# Fitting a minibinder to a protein-tyrosine-phosphatase

How does a small protein grip a surface where greasy side chains sit beside charged ones? Covering hydrophobic groups is favorable, but pulling a charge out of water is costly unless it finds a partner. That is the problem facing this 88-residue minibinder against a protein-tyrosine-phosphatase from Geobacteraceae. Nothing here is measured: structures and outcomes alike are computed predictions.

Target sequence: MKKRSIIRNPGKIVFVCGGNICRSAFAEKLLKAEADGSFPVIESCGIDVEVRSPSPCEAVCAAGKIGLDLGHHLSRGIERCDLEGADLILAMEYRQYRKLIESFPHKGRQIKLLREFAPFPENLLCNIDDPFGNNERAFEKCFAQIQRSISAIKMLIR

Starting binder: MTKEELALAIREKALELLAYYLDNGEDPDITEDIVIDAVADLLKDVHDNFDEMTKAEVKDRLENAEDYVKKYIERARKRNAARKAAKQ

The two are predicted to dock like this:
Amino acid sequence: MKKRSIIRNPGKIVFVCGGNICRSAFAEKLLKAEADGSFPVIESCGIDVEVRSPSPCEAVCAAGKIGLDLGHHLSRGIERCDLEGADLILAMEYRQYRKLIESFPHKGRQIKLLREFAPFPENLLCNIDDPFGNNERAFEKCFAQIQRSISAIKMLIR
Amino acid sequence: MTKEELALAIREKALELLAYYLDNGEDPDITEDIVIDAVADLLKDVHDNFDEMTKAEVKDRLENAEDYVKKYIERARKRNAARKAAKQ
């Protein structure tokens, strides 16, 4: 039986998706708001970022409905985040998880899928799908998935 | 064995197969999306039916997890092919 390492009180958490304009940006803002902003250090980035881009209107609207401001977010590539110093690296999709493992093989214990933190049986799924290009309700659904996993992450930072 | 334990064991085998398919590229029609969809379907079926399974059925699922995963991958591949044909 394989034992899973459980990290408690991580000092740095990084959320990773493809573009860092929707999913990982929202996760960063949400956890910062719930973690009182000073500890742990929380960042987000994307594996497919070419230029710094703002979050789309649909993401800003959906986040705003729960009191979170994505209107000032600009996307960052993984080269602009301190993944080497991260205690927990949370990918939105299995493809992103695989690329992170390939790029940081020595960080395998810190790299996990965010959806695995959701309540059973949701935690059996791998992906939080990209809402980009869809309507605001698709963003709200995606953000609700992230919120369920973040609730569990919040328990690790007490 | 609990429902969660069986589901996690099957999930672990499924992710091993996904990594194998992606690393070897032997069947280009089997993509990450196809395998992820198949795993979701299989685990949903396990979740929905576990309370009605006998101990022998649970053991069969565990011991033959790879075969069940492969069956669901093939079903997902056929659905995807049919969907693409319908769009043309």
């Amino acid at each position: 039986m394989k034992k899973r390492s459980i990290i408690r009180n991580p000092g740095k958490i990084v959320f990773v998706c493809g573009g860092n304009i929707c999913r990982s940006a929202f996760a960063e803002k949400l956890l910062k708001a719930e973690a009182d902003g000073s500890f742990p250090v929380i960042e987000s980035c994307g594996i497919d970022v070419e230029v710094r881009s703002p979050s789309p209107c649909e993401a800003v609207c959906a986040a705003g409905k729960i009191g979170l401001d994505l209107g000032h977010h600009l996307s960052r590539g993984i080269e602009r985040c301190d993944l080497e110093g991260a205690d927990l690296i949370l990918a939105m999709e299995y493809r992103q998880y695989r690329k992170l493992i390939e790029s940081f093989p020595h960080k395998g214990r810190q790299i996990k899928l965010l959806r695995e933190f959701a309540p059973f049986p949701e935690n059996l799924l791998c992906n939080i799908d990209d809402p980009f290009g869809n309507n605001e309700r698709a963003f709200e659904k995606c953000f609700a998935q992230i919120q369920r996993s973040i609730s569990a992450i919040k328990m690790l930072i007490r | 064995m609990t429902k969660e334990e069986l589901a996690l064991a099957i999930r672990e085998k499924a992710l091993e197969l996904l990594a194998y398919y992606l690393d070897n590229g032997e069947d280009p029609d089997i993509t990450e999306d196809i395998v992820i969809d198949a795993v979701a379907d299989l685990l949903k079926d396990v979740h929905d039916n576990f309370d009605e399974m006998t101990k022998a059925e649970v053991k069969d699922r565990l011991e033959n997890a790879e075969d069940y995963v492969k069956k669901y991958i093939e079903r997902a591949r056929k659905r995807n092919a049919a969907r693409k044909a319908a769009k043309q």

The site combines a hydrophobic stretch (target F120, P121, L124, L125 and C126) with target Y94 and the charges of target R95, R98 and E116. The binder meets it with helices 1 and 2.

Each variant is made from the parent sequence, the best design so far. Residues belong to the binder unless marked as the target's.

## The faces of helices 1 and 2

Would L43W with H47F make the binder better?

Result: Probably not; it looks far worse. In the parent's helix 2, L43 rests against target L124, and H47 against target F120 and P121. The variant has no reliable placement on the target. The larger rings may crowd this patch, though neither mutation can be blamed alone.

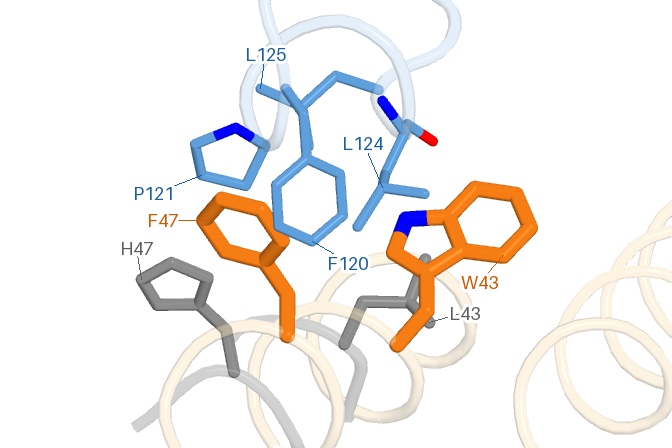
L43W and H47F overlaid on the parent's pose near target F120, P121, L124 and L125, with old side chains gray, new ones orange and target residues blue. Here and below, any dashes link polar atoms that lie close in one sampled model; only those that persist from model to model count as bonds in the text.

Does the I34V variant enhance binding?

Result: No, predicted binding is essentially unaltered. Neither side chain at this helix 2 position keeps contact with the target. Elsewhere, E12 picks up target M1 without evident benefit.

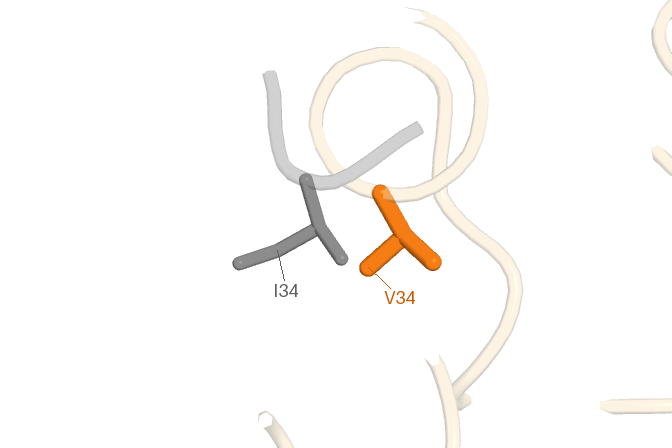
I34V, with no target residue close enough to draw.

Does L15Q compromise recognition of the target?

Result: Yes, predicted recognition is severely compromised. L15 on helix 1 lies against target Y94 and C126, and with glutamine the binder finds no convincing fit. A polar amide probably suits that ring and sulfur less well than leucine does.

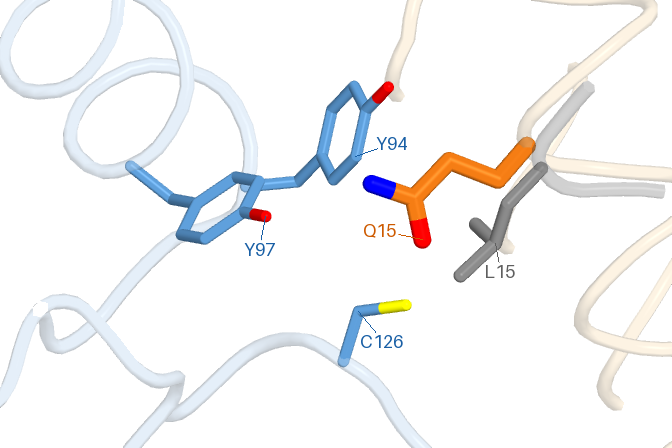
L15Q overlaid on the parent's pose near target Y94, Y97 and C126.

Does H47N strengthen the binder's hold?

Result: No, modelled binding stays roughly where it is. Asparagine keeps the contact with target P121 and gives up target F120, suggesting that this position does not need a ring.

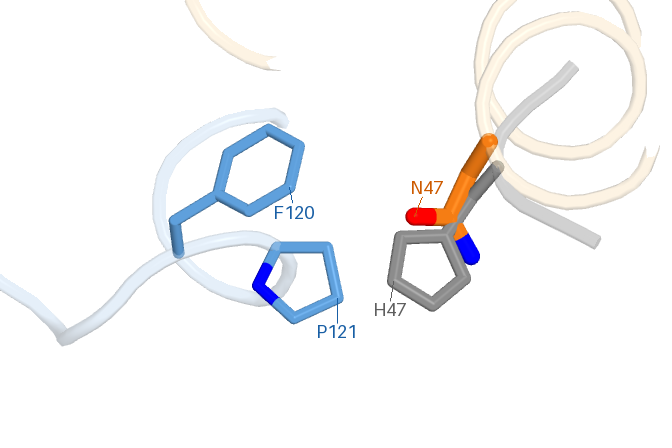
H47N beside target F120 and P121.

Would R11M with A40L make the binder better?

Result: Probably not; it looks much worse. R11 on helix 1 forms a salt bridge with target E116 and a hydrogen bond to the backbone of target L124, while A40 on helix 2 only grazes target L125. The variant's placement is uncertain. Methionine cannot replace arginine's polar bonds, but crowding by leucine could also contribute.

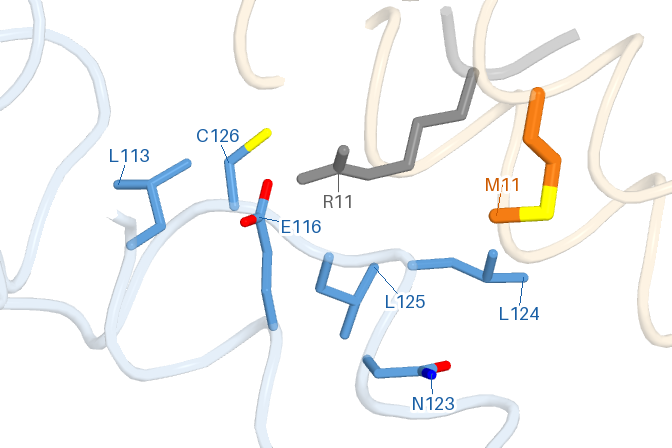
R11M overlaid on the parent's pose near target E116, N123 and L124.

Does the variant with L15Y and D33G enhance binding?

Result: No, it sharply reduces predicted binding. L15 normally meets target Y94 and C126, whereas D33 on helix 2 has no steady partner. With both changed, no dependable complex emerges. Tyrosine may be too bulky, glycine may loosen the helix, or both.

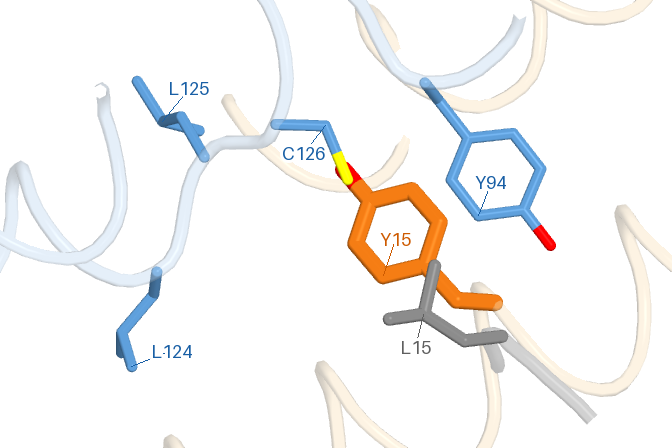
L15Y near target Y94, L124, L125 and C126.

Do R11E and D23Q together compromise recognition?

Result: Yes, modelled recognition suffers badly. Both helix 1 residues form salt bridges in the parent, R11 with target E116 and D23 with target R98, and the variant has no clear binding position. Reversing one charge and erasing the other plausibly spoils the electrostatic match, although their separate effects are unknown.

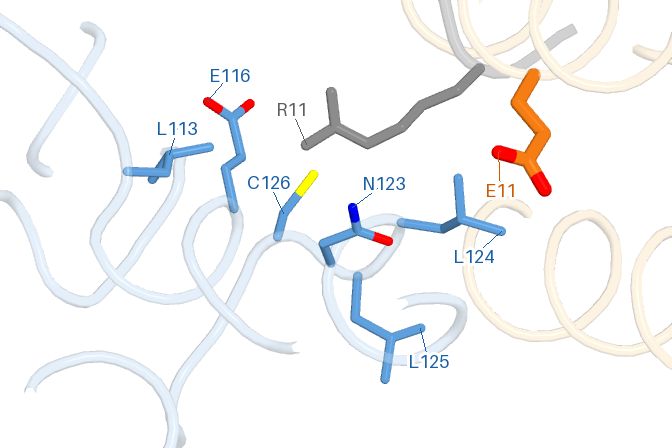
R11E overlaid on the parent's pose near target L113, E116 and L124.

Do L18I and L43V strengthen the binder's hold?

Result: No, predicted binding gets weaker. L18 on helix 1 touches target Y94, and L43 touches target L124, but the variant cannot be placed with confidence. Both replacements remain hydrophobic while branching closer to the backbone, so shape or helix stability may matter. The starting design remains the parent sequence.

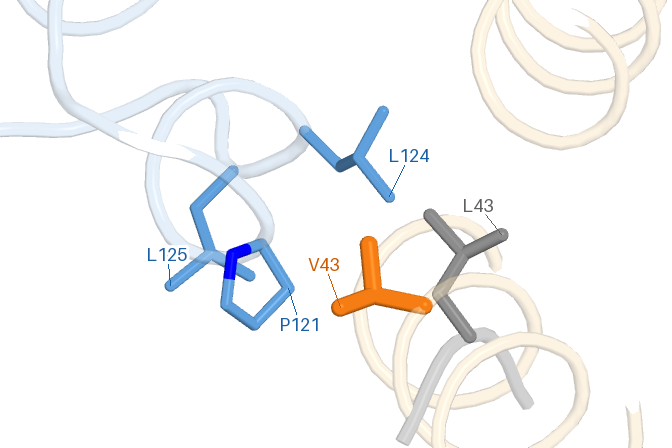
L43V near target P121, L124 and L125.

## Helix 3, away from the contact surface

Would D67E make the binder better?

Result: Probably, yes; it looks far better. Neither acid at this helix 3 position steadily contacts the target, so direct contacts do not explain the gain. Elsewhere, R11 gains a hydrogen bond to the backbone of target N123, and L22 settles against target R98. Meanwhile K3 leaves target F120, L8 leaves target L124, and E32 loses its bond to the backbone of target R95. D67E joins the parent sequence.

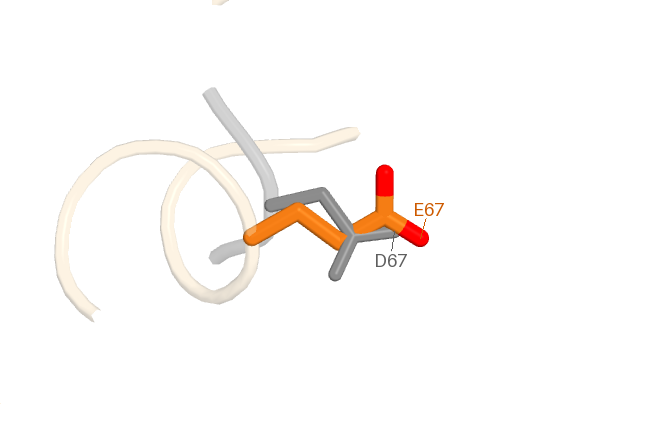
D67E, with no target residue within drawing range.

## Around the target's arginines and hydrophobic stretch

Does the variant with D33L and L43I enhance binding?

Result: No, predicted binding is about the same. In this parent, D33 forms a salt bridge with target R95, which leucine loses. I43 sits against target L124 and L125, which L43 only brushes.

The binder also shifts. K3 and H47 reach target F120 and E32 regains its bond to target R95, while A7, R11 and D23 lose their links to target L124, N123 and R98, respectively. These gains and losses may cancel.

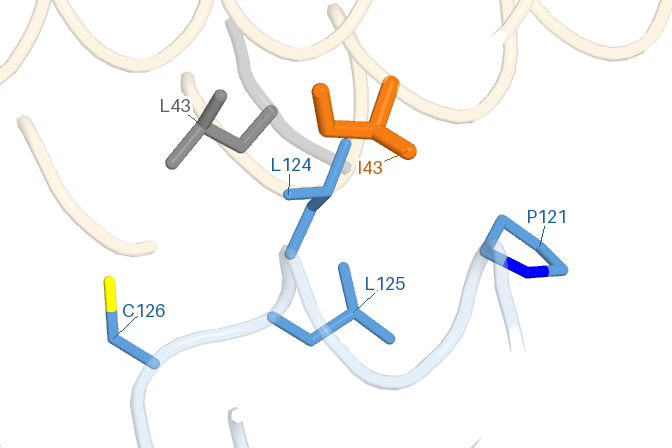
L43I near target P121, L124, L125 and C126.

Does L8E compromise recognition of the target?

Result: No, modelled recognition is essentially unaffected. Both leucine and glutamate touch target F120 from helix 1. Glutamate may offer its carbon stem to the ring while leaving its charge in water.

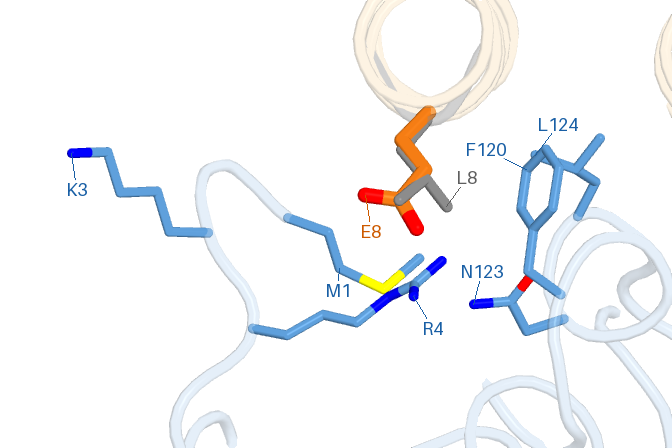
L8E near target F120, N123 and L124.

Does L22K strengthen the binder's hold?

Result: No, predicted binding gets much weaker. L22 on helix 1 leans on target R98, whereas lysine finds no lasting contact. The binder shifts, and D23 loses its salt bridge to that arginine. Repulsion between the positive charges is a likely cause.

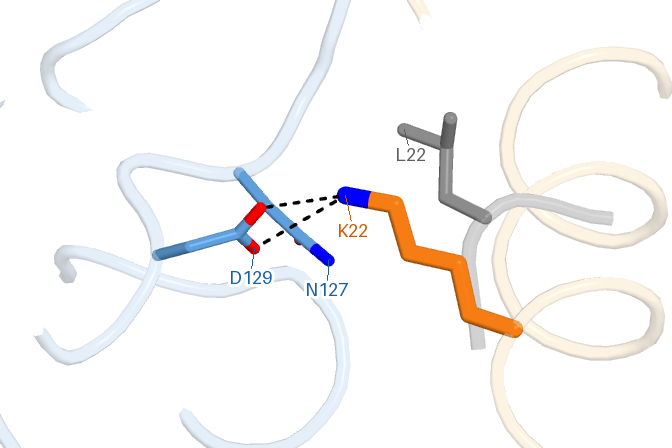
L22K near target N127 and D129, with the parent overlaid on the variant's pose.

Would D33G alone make the binder better?

Result: Probably not; it looks far worse. Glycine loses the salt bridge with target R95. Yet D33L, paired with L43I, loses it at little net cost, so the bridge may not be the whole explanation. Glycine's flexibility could also destabilize helix 2.

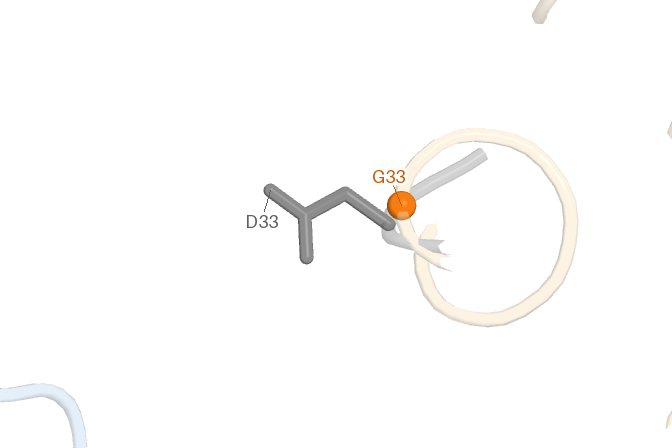
D33G, with the parent overlaid on the variant's pose and no target residue close enough to draw.

## Beside target F120 and P121

Does the variant with E4K and R61I enhance binding?

Result: Yes, it enhances predicted binding. Position 4 on helix 1 touches target F120 before and after, and position 61 on helix 3 has no steady target contact in either form. Elsewhere, D37 gains a salt bridge with target R95. That may help, but neither mutation can take individual credit. Both enter the parent sequence.

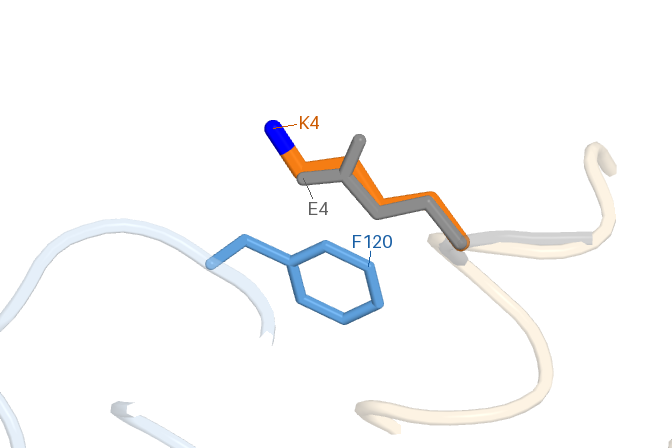
E4K beside target F120.

Does H47W compromise recognition of the target?

Result: Yes, predicted recognition is heavily compromised. Tryptophan keeps histidine's contacts with target P121 and L125, but L15 loses target C126. Since the smaller asparagine is tolerated in an earlier parent, the bulky ring may be disturbing the fit further along the interface.

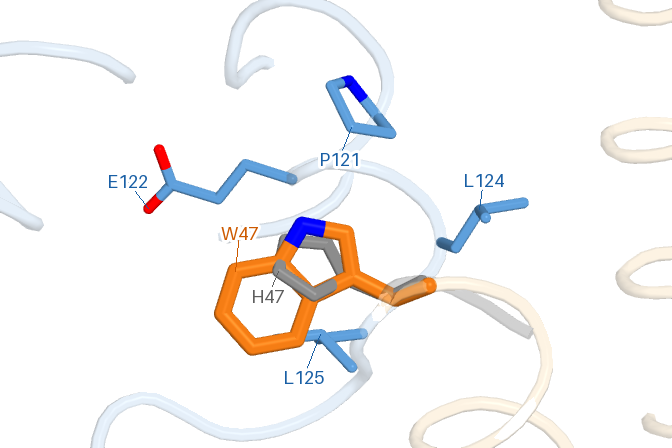
H47W near target P121, E122, L124 and L125.

Does F50Y strengthen the binder's hold?

Result: No, computed binding stays roughly level. Either ring meets target F120 from helix 2, and the added hydroxyl appears to offer little. The parent keeps phenylalanine.

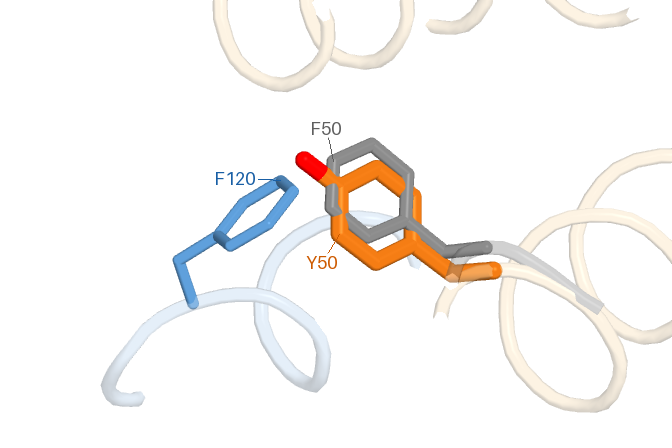
F50Y beside target F120.

## What this target wants

The best design carries E4K, R61I and D67E. It is predicted to be far better than the start, with a confidently modelled interface.

Final binder: MTKKELALAIREKALELLAYYLDNGEDPDITEDIVIDAVADLLKDVHDNFDEMTKAEVKDILENAEEYVKKYIERARKRNAARKAAKQ

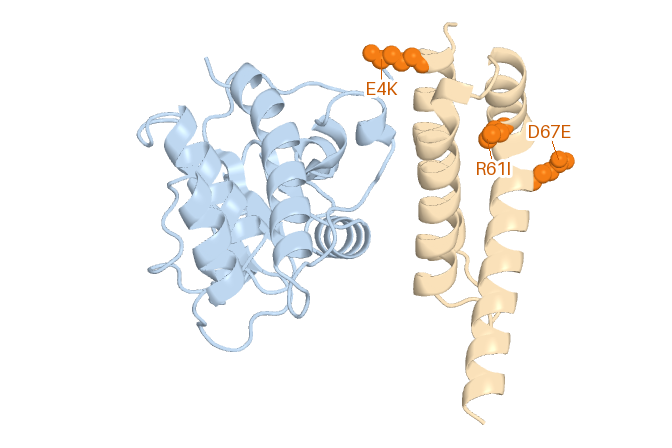
The final complex, with the target pale blue, the binder pale orange and the side chains changed by E4K, R61I and D67E as orange spheres.

The predictions favor a hydrophobic face over target Y94, made of L15, L18, L22 and I36. Single mutations support leucine at positions 15 and 22 most directly. K4, A7, L8 and F50 cover target F120, a more forgiving spot that accepts glutamate at 8 or tyrosine at 50. Beside target P121, they favor a modestly sized residue at 47, such as histidine or asparagine.

Around this packing, the favored design uses R11 to hydrogen-bond to the backbone of target N123 and L124. Acids meet the arginines: D23 pairs with target R98, and D33 and D37 with target R95. The predictions also favor glutamate at 67 and the K4 and I61 pair, for reasons the contacts leave unresolved.

They argue against glutamine at 15, lysine at 22, glycine at 33 and tryptophan at 47. Replacing R11 also looks risky, although that evidence comes only from paired mutations.